# A nanobody against a PadR family transcriptional regulator

Our target, a PadR family transcriptional regulator: MQKKSDVPQGTLALMVLKTLQVLGEQHGYGIARRIEQISGEVLAVNHGTLYPVLLRLEQEGAIASEWGASENNRRARFYKLTRAGHRLLQEETLGWQQTAEIVGRFLNARAEDLA

Our starting nanobody: QVQLVETGGGLVQAGGSLRLSCAASGSSVSRLNMGWFRQAPGKEREFVATIVSSDGSTYYADSVKGRFTISRDNGKNMVYLQMHSLKPEDTAIYYCAAWGDFGDEEFGDEIYWGQGTQVTVSS

Co-folded model of the target and the binder:
């Protein structure tokens, strides 16, 4: 069985925000499972690593939570993206795209460009 | 139901070391995700370290990576935070926390917190 990779530091929050934007209100397991699925099961997202991110995002006002009932009628904590969370997602997406472009320029650079 | 009691805080000079302990009761630490959080005066409680129940993997905040180590002793039902190379910025109340895995029937999505232990790092 191939070992899953941990989520790169600093990116889990972006993935959480994007997941909530797409899915709407969702409990933590649903968020974690969707991230794992989109990564093709390469990333491992467990409650031990996800909860600290959810706590921080809620403290920052980017997400909000309430208790509710899951598909199995079990008590679960559901999260939704706030207006501030939508803005943060937009900002983080632009920043990531800029970073990816810059790194791409360096990876495509030739010796005469760097010398 | 789950009760957590932190010990080991105190005053230490910058560059020094401390080991925090968290005694758990009401459940085995091997069944729970365990973590340390801290709160400096005037700031929000922030993540420090976690040890995952399922495989024992550990994760750290960037600000403490390489200096702090979380561990657990299932036989003593204890979780530890070994802190080295302490800085004045590490001054805070340190809280032990525990939470179950997704969908856990016993613990649900609830988070259990200790009362905290003060760590003060003088310059």

The site centres on the target's helical stretch from H47 to Q59, flanked by helix residues G28, Y29 and A32 and strand residues W67 and R74 to R77. The nanobody meets it with its framework and its CDR loops, especially CDR3. Numbering is sequential along each chain, and every substitution is in the nanobody.

All structures and binding effects here are computed, and none has been tested experimentally. We compare each design with the current lead, initially the starting nanobody.

## V52A + F102W

With V52A + F102W, the predicted effect is negative. In CDR2, V52 rests against target N46, which alanine only grazes. In CDR3, F102 nestles among target G28, Y29, A32, N46, H47 and L50, and tryptophan keeps those neighbours. Either the lost contact or the bulkier ring could be responsible.

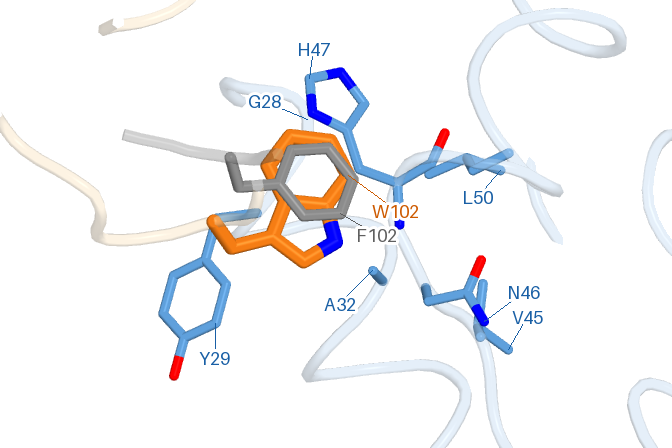
F102W near target Y29, H47 and L50, with the old side chain gray, the new one orange and target residues blue. Each close-up shows one of several predicted models, with close polar atoms joined by dashes; the text counts only contacts that most of the models share.

## F102L + G103A

The modelled interface deteriorates sharply with F102L + G103A. Leucine removes the aromatic ring, while alanine adds a methyl group where CDR3 brushes target R74. No reliable binding arrangement emerges, and we cannot separate the two effects.

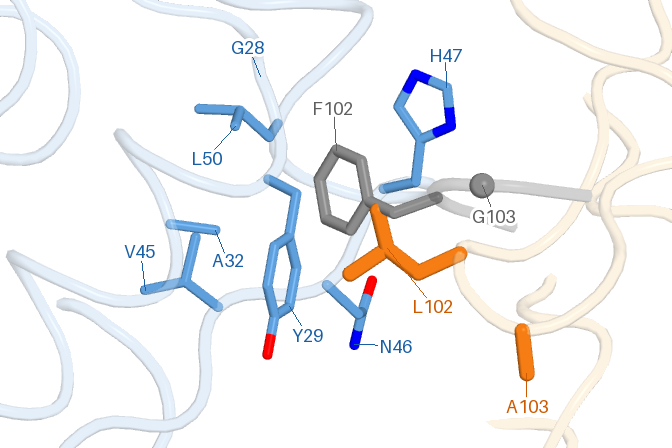
F102L + G103A overlaid on the earlier pose, near target Y29, H47 and L50.

## N33L + F102Q

For N33L + F102Q, the predicted effect is strongly negative. CDR1's N33 lies against target G48, and leucine makes that position nonpolar. Glutamine, conversely, brings a polar amide to the largely hydrophobic pocket around F102. Either could be a mismatch, but the pose is too uncertain to tell.

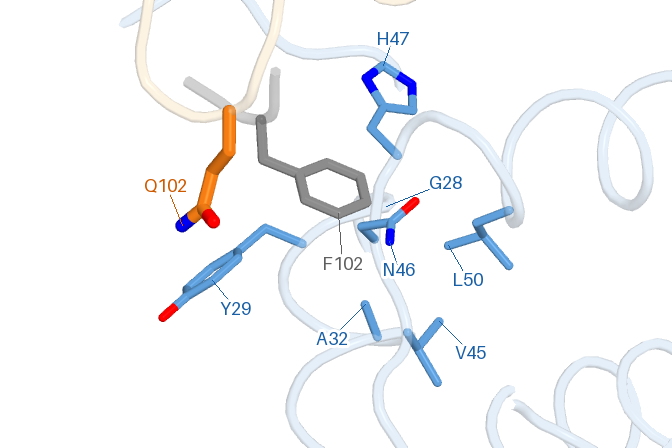
F102Q overlaid on the earlier pose, beside target Y29, A32 and L50.

## D109L

D109L alone makes the modelled interface deteriorate severely. This CDR3 aspartate leans on target W67 and hydrogen-bonds to the backbone of R77. Leucine's side chain cannot make that bond, which may explain why the nanobody finds no dependable placement.

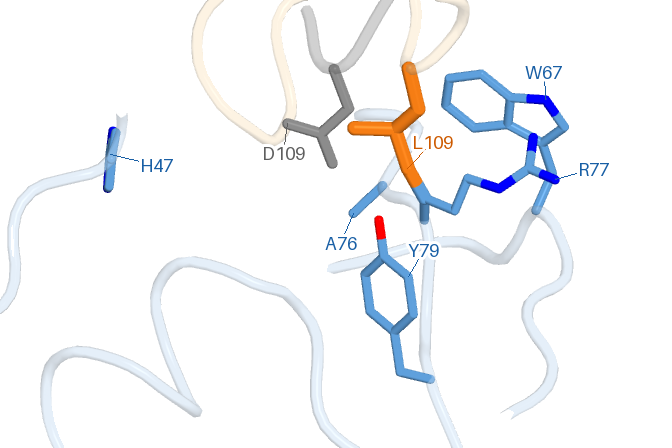
D109L beside target W67, A76 and R77.

## W99I + F102V

Next comes W99I + F102V, and the predicted effect is heavily negative. In CDR3, W99 covers target H47, G48, Y51 and P52 and hydrogen-bonds to the H47 backbone. Both rings give way to smaller, branched side chains, plausibly sacrificing considerable surface, and the pose becomes uncertain.

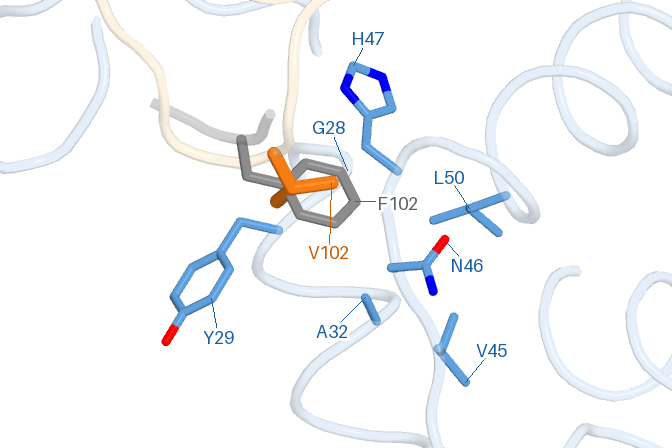
F102V overlaid on the earlier pose, among target Y29, H47 and L50.

## N33R + F102L

Under N33R + F102L, the modelled interface deteriorates badly. A long, charged arginine replaces the asparagine beside target G48, and the pocket again loses its ring. Without a trustworthy pose, we cannot divide the blame.

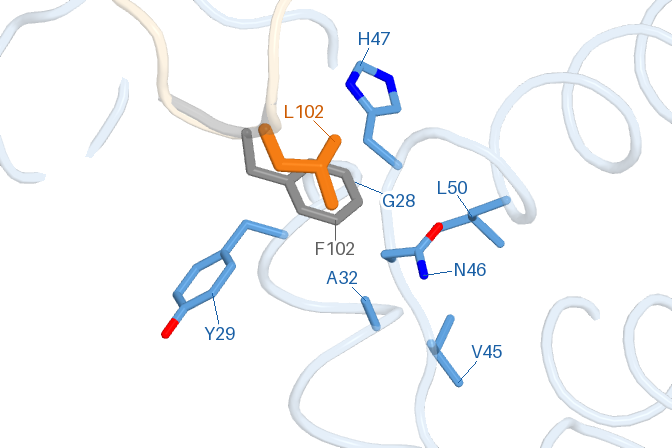
F102L overlaid on the earlier pose, near target G28, Y29 and L50.

## F102W

On its own, F102W has a negative predicted effect. Where phenylalanine sat between target Y29, H47 and L50, tryptophan gives no settled arrangement this time. Aromaticity alone seems insufficient, perhaps because the double ring is too large.

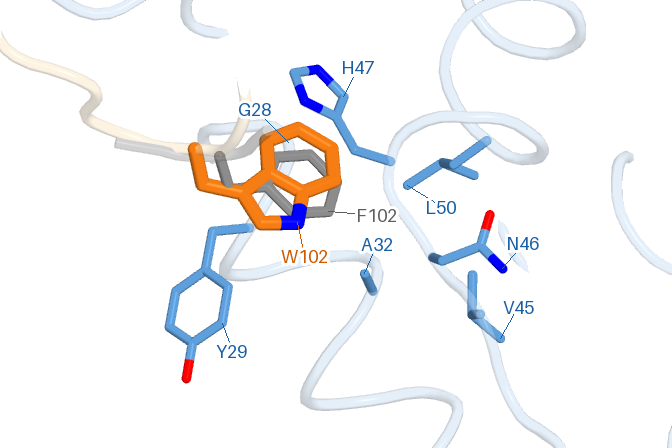
F102W amid target Y29, A32, H47 and L50.

## Y59H

With Y59H, the modelled interface improves. The CDR2 tyrosine touches target D6 and T49 and hydrogen-bonds to D6. Histidine keeps only T49, while the nanobody's V52 gains contact with target G48. The smaller ring may let CDR2 sit closer to the helix. This design becomes the current lead.

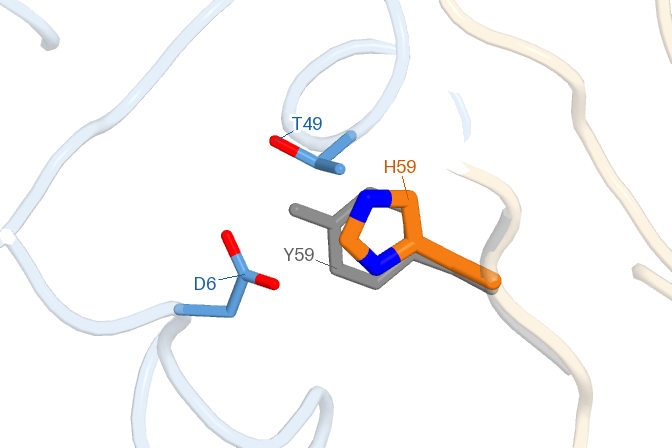
Y59H with target D6 and T49.

## F102H

The predicted effect of F102H, added to that lead, is negative. Histidine keeps target G28, Y29 and H47, making a backbone hydrogen bond with H47, but loses A32, N46 and L50. Around it, the nanobody's D101 gains contact with H47, while W99 loses its packing there and G100 its hydrogen bond. A smaller, polar ring apparently fills the pocket less well.

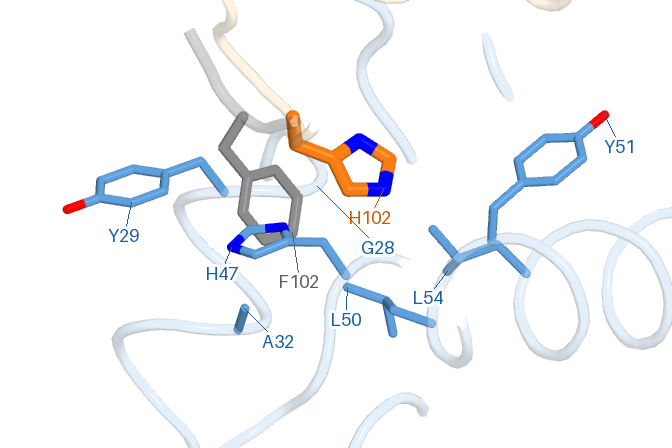
F102H near target G28, Y29 and H47.

## F102I

F102I causes the modelled interface to deteriorate markedly. Isoleucine still reaches target Y29, A32 and H47, but loses G28, N46 and L50. It is hydrophobic enough, so the likely problem is shape: a branched chain cannot cover what the flat ring does.

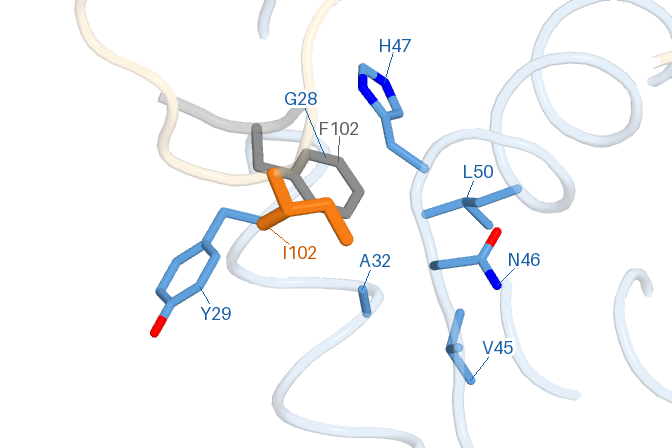
F102I among target Y29, A32, H47 and L50.

## V52G + D101K

For V52G + D101K, the predicted effect is very negative. Glycine removes the side chain touching target G48, and lysine reverses a CDR3 charge at the edge of target H47. No convincing pose remains, and either substitution could account for that.

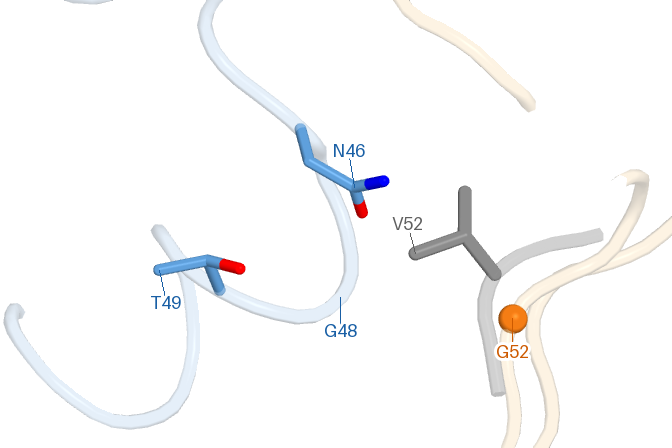
V52G beside target N46, G48 and T49.

## D109N

With D109N, the modelled interface deteriorates greatly. Aspartate contacts target W67 and A76 and bonds to the R77 backbone, whereas asparagine leaves the pose unresolved despite its similar size. Taken with D109L, this suggests that the carboxylate itself matters, perhaps as a stronger hydrogen-bond acceptor.

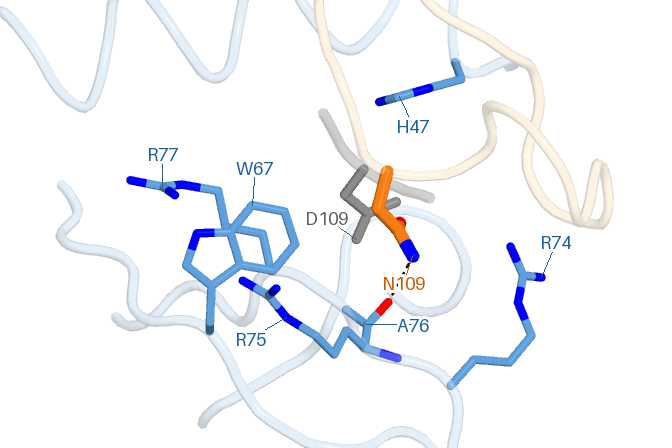
D109N near target W67, A76 and R77.

## V29I + G103L

V29I + G103L has a positive predicted effect. Position 29 in CDR1 makes no persistent target contact with either side chain. Position 103 goes from skimming target R74 to forming a backbone hydrogen bond with it, possibly because leucine restrains the loop more than glycine. Neither substitution is tested alone, and both enter the current lead.

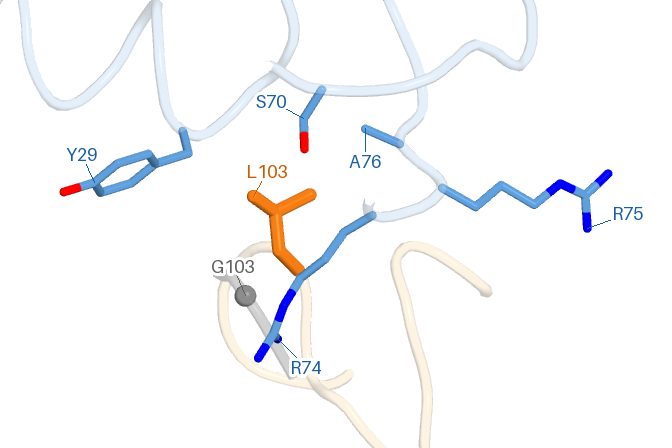
G103L beside target Y29, S70, R74 and A76.

## I111L

The modelled interface deteriorates steeply with I111L. This CDR3 position touches target Y51 both before and after. Only the side chain's branching differs, and the contacts do not explain so large a loss.

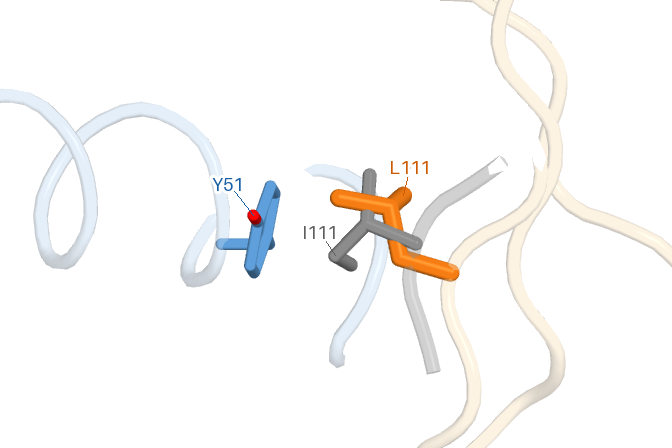
I111L against target Y51.

## N33R

Taken alone, N33R has a strongly negative predicted effect. Asparagine fits against target G48, but with arginine the nanobody cannot be placed reliably. There may be too little room for a long, charged side chain so near the helix backbone.

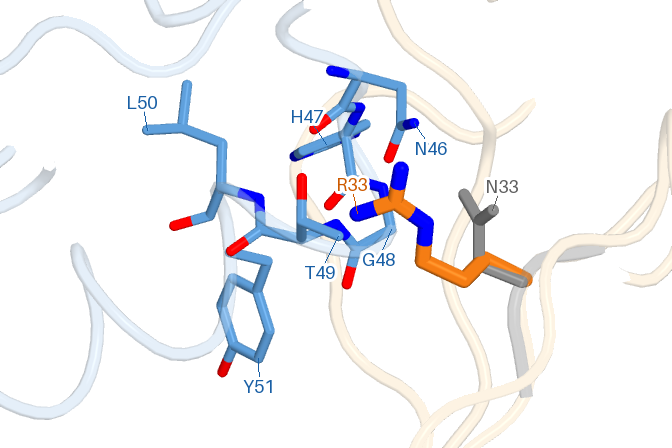
N33R overlaid on the earlier pose, near target N46, G48 and T49.

## H59Y

When H59Y restores the tyrosine, the modelled interface deteriorates. The hydrogen bond to target D6 returns and T49 stays in contact, but the nanobody's V52 loses target G48, and its framework D62 loses a hydrogen bond to target Q9. Reaching D6 seems to cost more than it brings, so histidine stays.

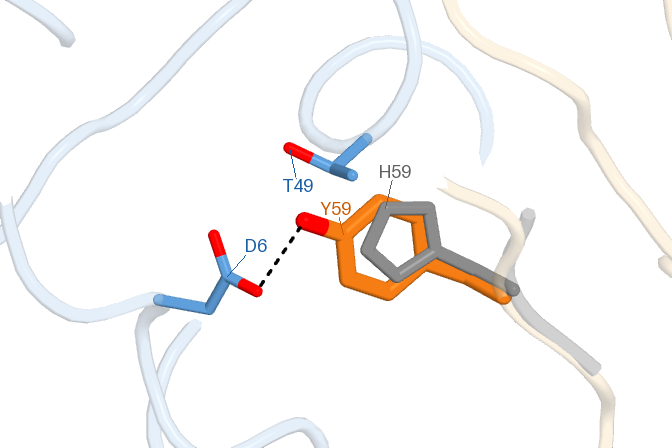
H59Y with target D6 and T49.

## I111A

For I111A, the predicted effect is positive. Alanine still touches target Y51, and in the nanobody's framework W113 gains contact with that tyrosine while F37 loses it. A smaller side chain may make room for the tryptophan, which leucine would not do. We carry this substitution forward.

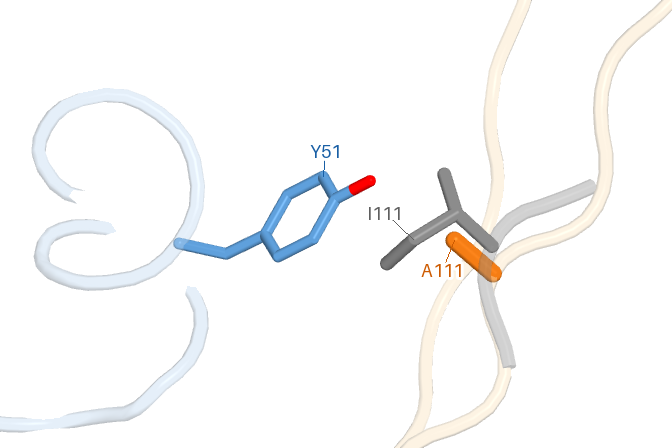
I111A against target Y51.

## What this target wants

The best design overall carries V29I + Y59H + G103L + I111A, and its modelled interface is confidently placed and greatly improved over the start.

Its sequence: QVQLVETGGGLVQAGGSLRLSCAASGSSISRLNMGWFRQAPGKEREFVATIVSSDGSTHYADSVKGRFTISRDNGKNMVYLQMHSLKPEDTAIYYCAAWGDFLDEEFGDEAYWGQGTQVTVSS

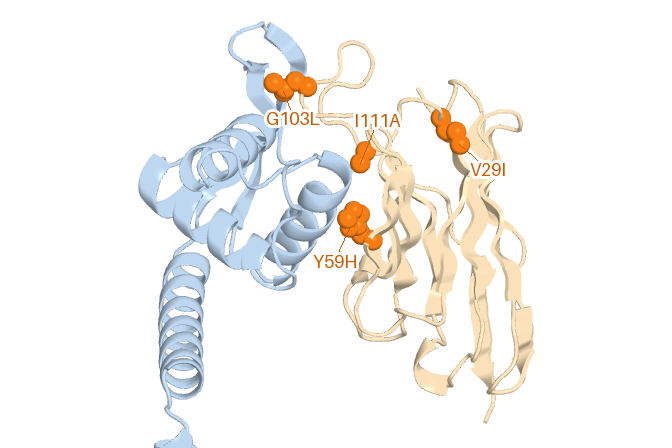
The final complex, with the target pale blue, the nanobody pale orange and side chains that differ from the start as orange spheres.

The predictions favor an interface carried by CDR3. They prefer phenylalanine at nanobody position 102, in the pocket lined by target Y29, A32 and L50, and aspartate at 109, against the target's R77 backbone. The best design also keeps W99 along the helix and the salt bridges from E105 and E110 to target R74 and R75, though their individual contributions are untested. Its L103, favored together with I29, rests against target Y29, S70 and A76.

Elsewhere, the models favor compact side chains: histidine at 59 beside target T49, asparagine at 33 against G48, and alanine at 111, where framework W113 joins in covering Y51. V52 stays against the target's N46 and G48, while framework F37 and F47 meet its P52.

The predictions argue against larger, polar or aliphatic replacements at 102, neutralising 109, arginine at 33 and leucine at 111. They also caution against keeping a hydrogen bond for its own sake, since the designs that give up the bond to target D6 fare better.